# A nanobody against archaeal ribosomal protein uS9

This site on archaeal uS9, a protein of the small ribosomal subunit, poses a mixed chemical problem. A leucine-rich helical face lies among acidic and basic side chains, beside loops with exposed backbone. A binder has to cover the greasy surface without stranding the polar groups around it.

Target sequence: MSKIINTSGKKKTAVARATVKEGKGRIRINSVPLEIYGTELSRLKISEPLLLLPGITDEIDISVEVQGGGYMGQADAIRTAIGRGILNWYNDPKIKDAYLAYDRTLLVNDSRQKEAKKPHGRGARKKFQKSYR

Starting nanobody: QVQLVETGGGLVQAGGSLRLSCAASGNIDSILVHGWFRQAPGKQRELVAAISKRGFTNYADSVKGRFTISRDNTKGSVYLQMNSLKPEDTAVYYCAALVNSSPGYYRTYWGRGTQVTVSS

All structures and binding effects here are computed predictions, not laboratory measurements. Numbering runs sequentially along each chain and follows no antibody scheme. Each trial makes one or more swaps in the template, the best design so far.

## CDR2 and the far end of CDR3

Trial 1, K53S/R54P — call: predicted to bind worse. In the binder's CDR2, K53 only grazes target E40, and serine makes no steady contact. P54 still rests against E40 but loses the backbone hydrogen bond that R54 makes to it, and binder V33 leaves target S47. Proline's missing amide hydrogen may contribute, though the two swaps are not separated.

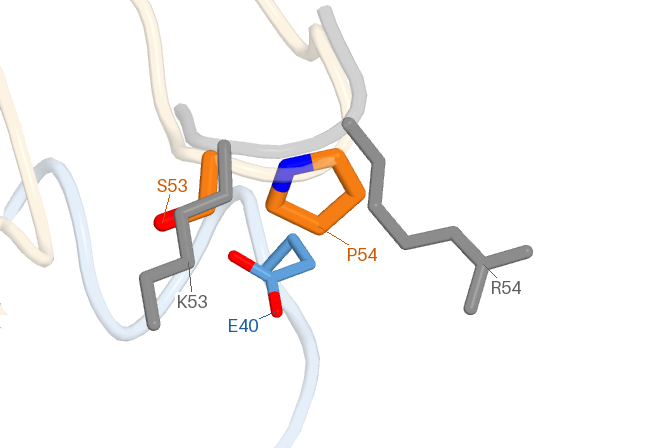
R54P and K53S near target E40, with the old binder laid onto the new pose; old side chains are gray, new ones orange and target residues blue. Throughout, dashed lines are the polar contacts of just the one model drawn; only those that persist from model to model count as bonds in the text.

In trial 2 the binder carries T108E, which is predicted to underperform the template by a wide margin. T108, in CDR3, lies against target L51 and hydrogen-bonds to the backbone of target G55. The variant cannot be placed with confidence, plausibly because a long, charged side chain suits this leucine-lined spot poorly.

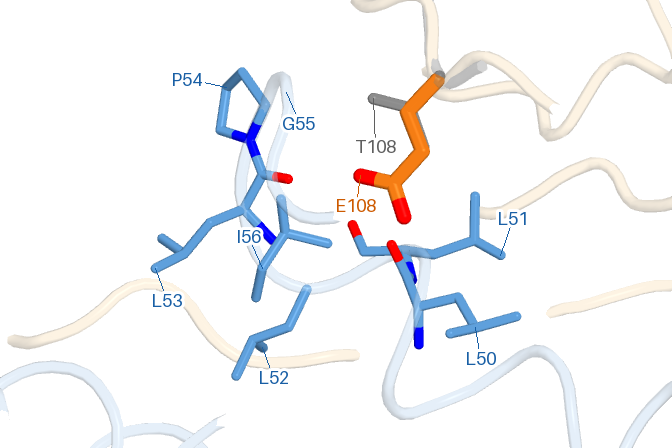
T108E laid onto the earlier design's pose, near target L50, L51, P54 and G55.

Trial 3 is Y105Q/T108Y; relative to the template, predicted binding deteriorates sharply. Binder Y105 normally lies on target K24 and R26, but no reliable pose remains. Either swap could be responsible, although both failures at 108 fit a need for a compact residue there.

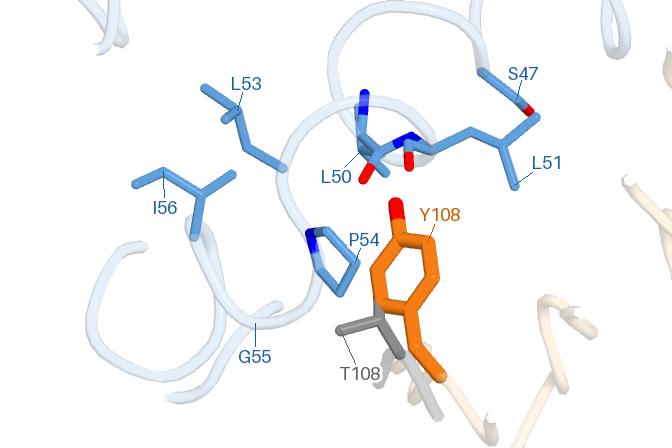
T108Y near target L50, L51, P54 and G55.

## The helical face and its flanking loops

Trial 4, V33F — call: weaker predicted binding. V33, in CDR1, sits against target L44, S47 and L51. Phenylalanine keeps L44 and S47 and reaches R43, but gives up L51. Binder L47, F56 and A60 also lose contacts with target E48, L41 and Y102, respectively, as though the ring props the surfaces apart.

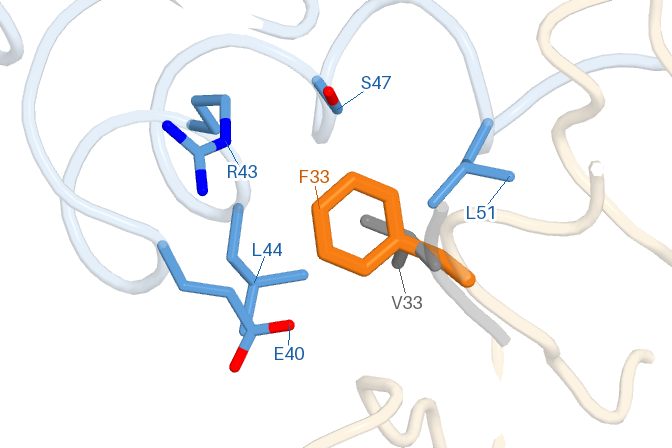
V33F among target E40, R43, L44, S47 and L51.

Trial 5 gives the binder R54K, which roughly matches the template in predicted binding. Lysine keeps both the packing and the backbone hydrogen bond to target E40, so arginine's guanidinium group seems dispensable. The template retains R54.

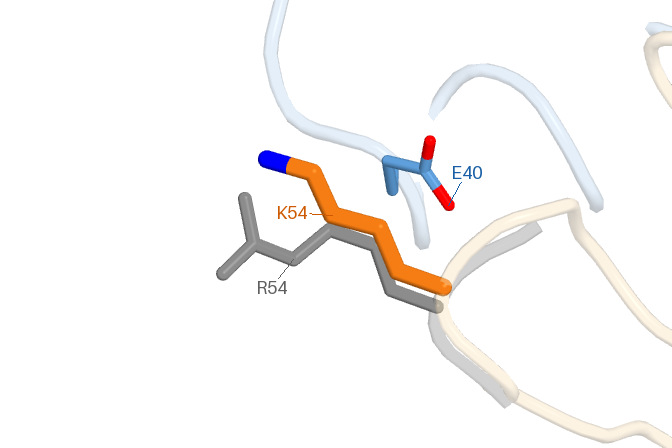
R54K beside target E40.

Trial 6 is Y105N; against the template, predicted binding declines. Tyrosine offers a broad face to the long side chains of target K24 and R26, whereas asparagine only brushes them and G25. Binder Q44 also leaves target K94. The lost ring surface is the likely cost.

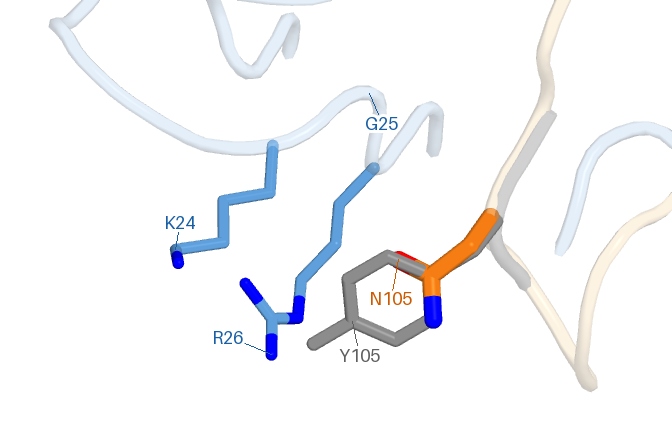
Y105N beside target K24, G25 and R26.

Trial 7, L32G/G104K — call: predicted to be far worse. Binder L32 packs against target E35, while the backbone of binder G104 hydrogen-bonds to E35 and to the backbone of target I27. No dependable pose emerges. Removing leucine's surface or losing glycine's conformational freedom could each explain it.

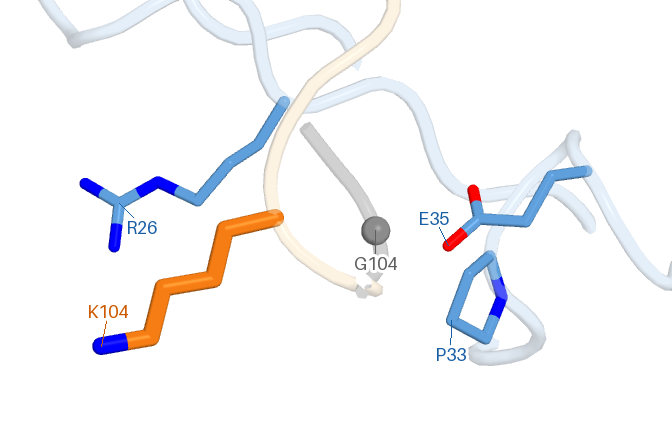
G104K near target R26, P33 and E35.

In trial 8 the binder carries Y106N/R107S, which is expected to bind less well than the template. Y106 is a hub in CDR3: it pairs backbones with target G25, packs on I27, L34 and E35, and hydrogen-bonds to L34, E35 and T57. Asparagine holds on to only G25 and I27. S107 hydrogen-bonds to target D58, where arginine packed, and binder N100 gains a hydrogen bond to E35. These gains apparently cannot replace the tyrosine's reach, though neither swap is isolated.

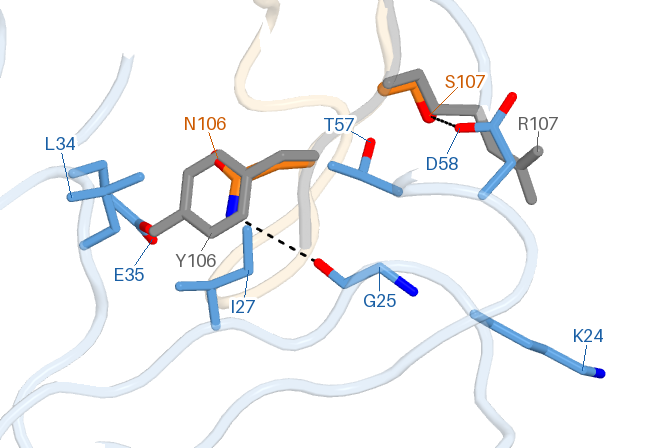
Y106N and R107S among target K24, G25, I27, L34, E35, T57 and D58.

Trial 9 is I51Y/R107P; relative to the template, predicted binding falls steeply. Binder I51 hardly meets target L44, and R107 rests on target D58. The variant has no trustworthy pose. Tyrosine might disturb CDR2, or proline might distort the backbone next to Y106.

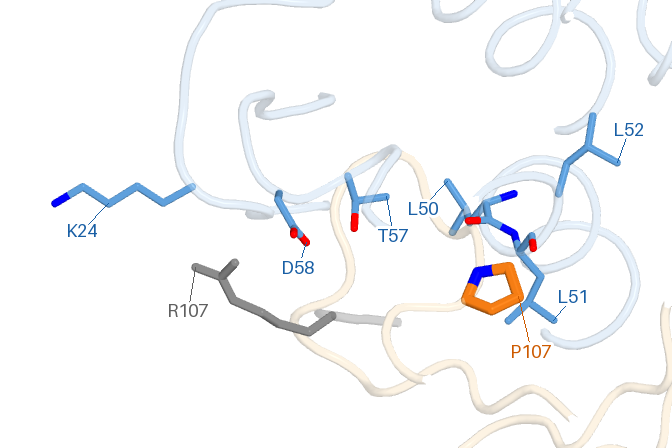
R107P laid onto the earlier design's pose, near target K24, T57 and D58.

Trial 10, F56W/L98V — call: worse in the model. In CDR2, tryptophan keeps phenylalanine's contact with target L41 but loses E40. In CDR3, the shorter valine keeps target L50 and L51 but loses S47. Binder T108 and W110 also part from target L51 and L53, respectively. Packing thins at both sites, so the blame cannot be assigned.

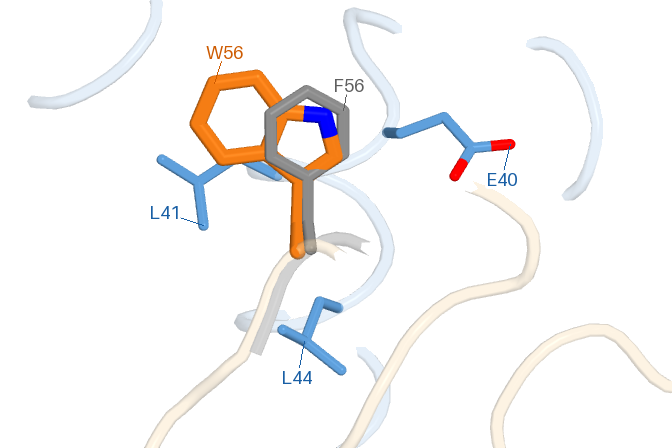
F56W beside target E40, L41 and L44.

## Charged and polar patches

In trial 11 the binder carries N58D/P103R, which is predicted to outperform the template. N58, in CDR2, hydrogen-bonds to target E48. Aspartate instead packs against target K45 and forms a salt bridge with it, at the price of sitting near the like-charged E48. R103, like the proline before it, only skims the target around E35. Binder N100 shifts from packing on E35 to hydrogen-bonding with it, while framework contacts with target K94 and Y102 lapse. The salt bridge is the likeliest benefit, and both swaps enter the template.

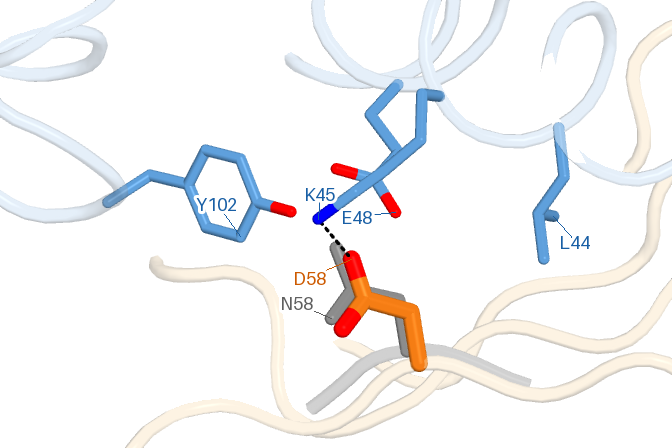
N58D among target L44, K45, E48 and Y102.

Trial 12 is N100L; against the new template, predicted binding weakens. Leucine packs on target E35 but cannot supply asparagine's hydrogen bond. Binder G104 loses its backbone pairing with target I27, and binder L32 and V33 lose contacts too. A polar residue here may help hold CDR3 in register.

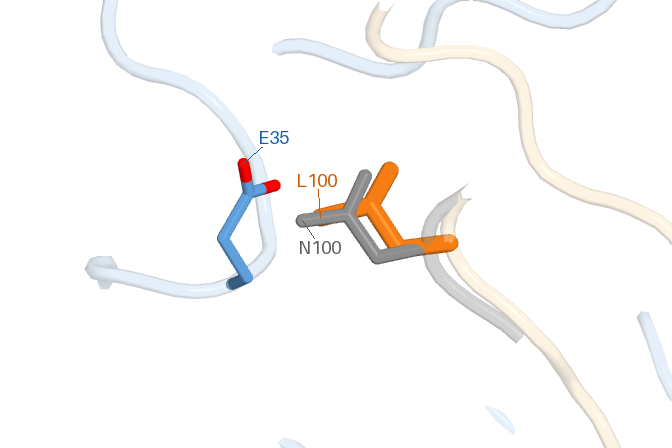
N100L beside target E35.

Trial 13, A96E/Y106L — call: much weaker predicted binding. Binder A96 lies at the fringe of target L51, an unpromising place for a charge, and leucine at 106 lacks tyrosine's ring and hydroxyl. The model finds no convincing pose, and either swap could be the cause.

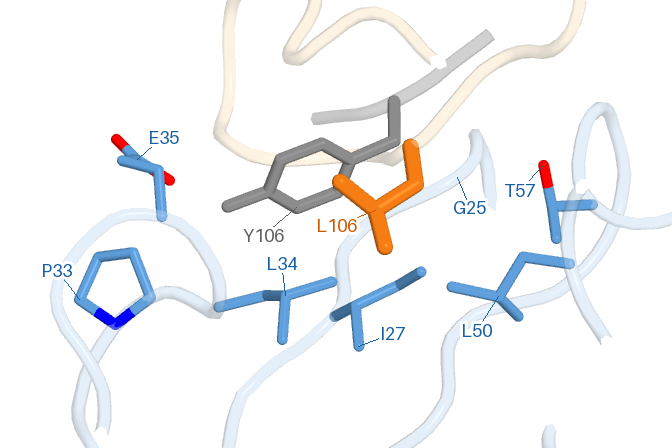
Y106L laid onto the earlier design's pose, near target G25, I27, L34, E35 and T57.

Trial 14 gives the binder R103N, which is predicted to bind about as well as the template. Arginine's glancing contact with target P33 and E35 disappears, and contacts elsewhere reshuffle to no net effect. This points to D58, the binder's new aspartate, as the source of the gain in trial 11. R103 stays.

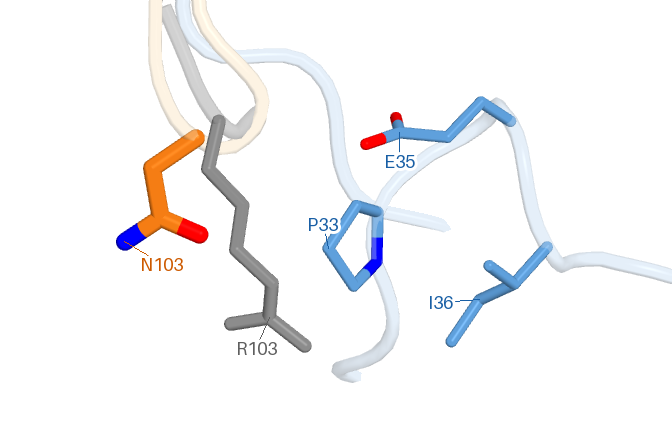
R103N near target P33, E35 and I36.

Trial 15 is R107H; relative to the template, predicted binding is essentially unchanged. In this template, R107 forms a salt bridge with target D58. Histidine loses the bridge but keeps the packing and hydrogen-bonds to the backbone of target K24, apparently an even trade. R107 is kept.

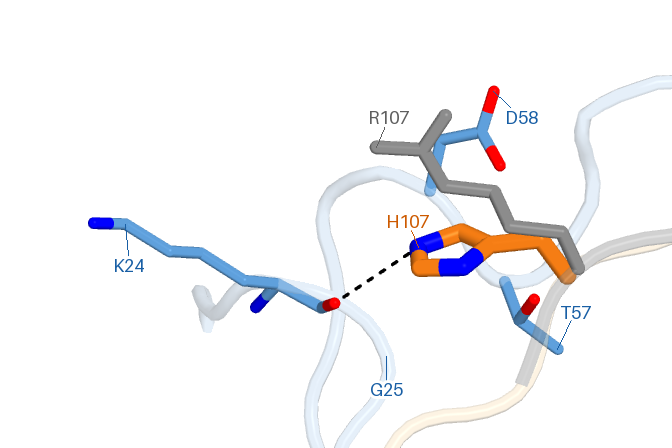
R107H among target K24, G25, T57 and D58.

## Around target E35 and E40

Trial 16, S52Y/Y106N — call: predicted to be far worse. Binder S52, in CDR2, nestles against target E40 and hydrogen-bonds to it, while Y106 grips the loop around target E35. With both changed, no pose is credible. Y106N kept a pose in trial 8, which casts suspicion on S52Y or on the combination.

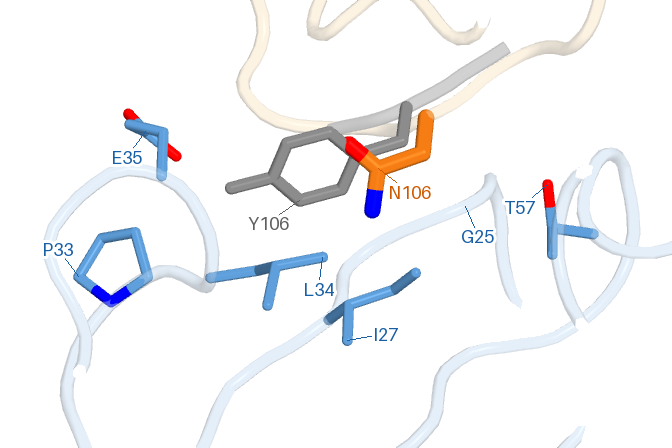
Y106N laid onto the earlier design's pose, near target G25, I27, L34, E35 and T57.

In trial 17 the binder carries F56V, which surpasses the template in predicted binding. Valine keeps phenylalanine's contacts with target E40 and L41. Binder A50 now reaches target L44 and E48, and binder Q44 reaches target A101, although backbone hydrogen bonds from binder K53 to E40 and from Y106 to target T57 are lost. The smaller side chain may let CDR2 settle closer, which would also fit the poorer result with tryptophan in trial 10. V56 joins the template.

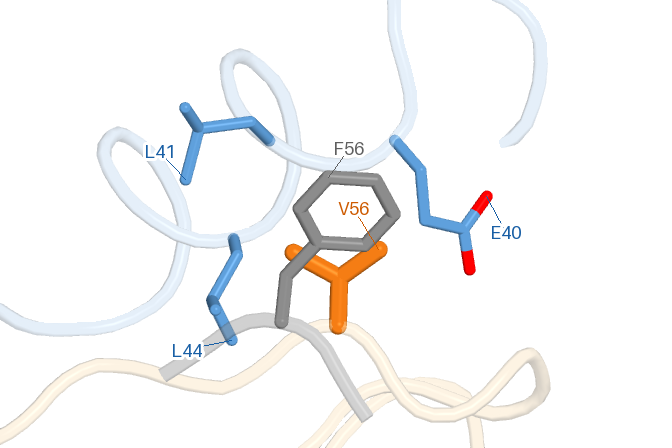
F56V beside target E40, L41 and L44.

Trial 18 is S52Y alone; against this template, predicted binding drops greatly. Tyrosine packs on target E40, R43 and L44 and hydrogen-bonds to R43, but serine's hydrogen bond to E40 is gone. Binder A50 loses target L44 and E48, and binder V33 loses target S47. The ring seems to make its own contacts at the expense of its neighbours' fit.

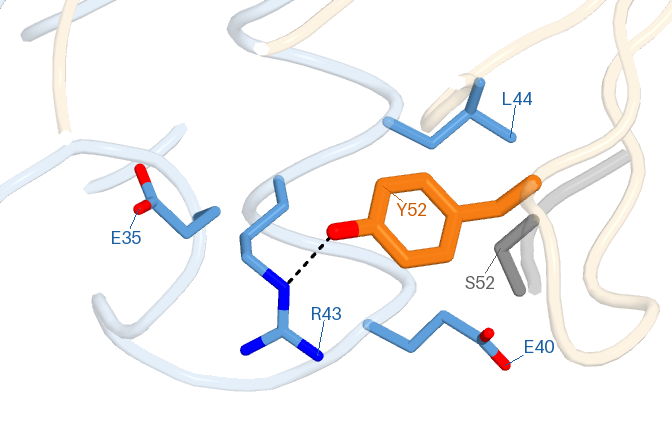
S52Y among target E35, E40, R43 and L44.

## What the target asks of a binder

The best design overall comes from trial 17 and carries F56V/N58D/P103R. It has a confidently modelled interface and is predicted to bind far better than the starting nanobody.

Final sequence: QVQLVETGGGLVQAGGSLRLSCAASGNIDSILVHGWFRQAPGKQRELVAAISKRGVTDYADSVKGRFTISRDNTKGSVYLQMNSLKPEDTAVYYCAALVNSSRGYYRTYWGRGTQVTVSS

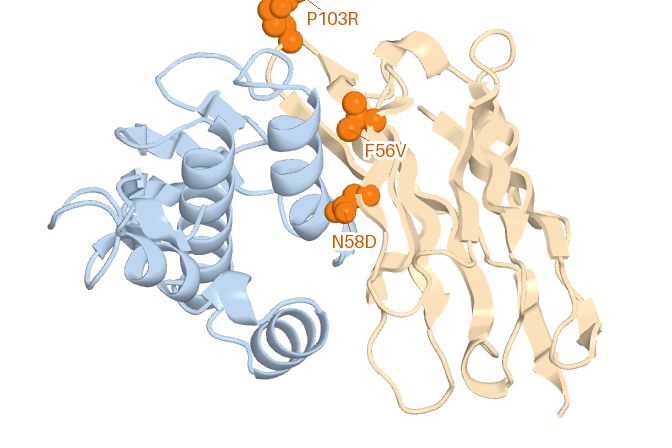
The whole final complex, with the target pale blue, the binder pale orange and the side chains that differ from the start as orange spheres.

On the helical face, the predictions favor close-fitting side chains of modest size. Binder V33, A50, V56 and L98 cover the stretch from target E40 to L51, and T108 meets both L51 and the G55 backbone. Framework F37, L47 and W110 extend this packing but go untested.

For the target's charged residues, the predictions favor well-placed polar partners: binder S52 for E40, D58 for K45 and N100 for E35. Along the target's loops and strand, they favor keeping binder Y105 against K24 and R26, and G104 and Y106 paired with the backbone, though the evidence for those last two comes only from combined swaps.

Binder positions 54, 103 and 107 tolerate lysine, asparagine and histidine, respectively. The changes to avoid are large rings at 33 or 52, glutamate at 108, leucine at 100 and a small polar residue in place of Y105. Prolines at 54 and 107, tyrosine at 108 and tryptophan at 56 are also suspect, though each appears only alongside another swap.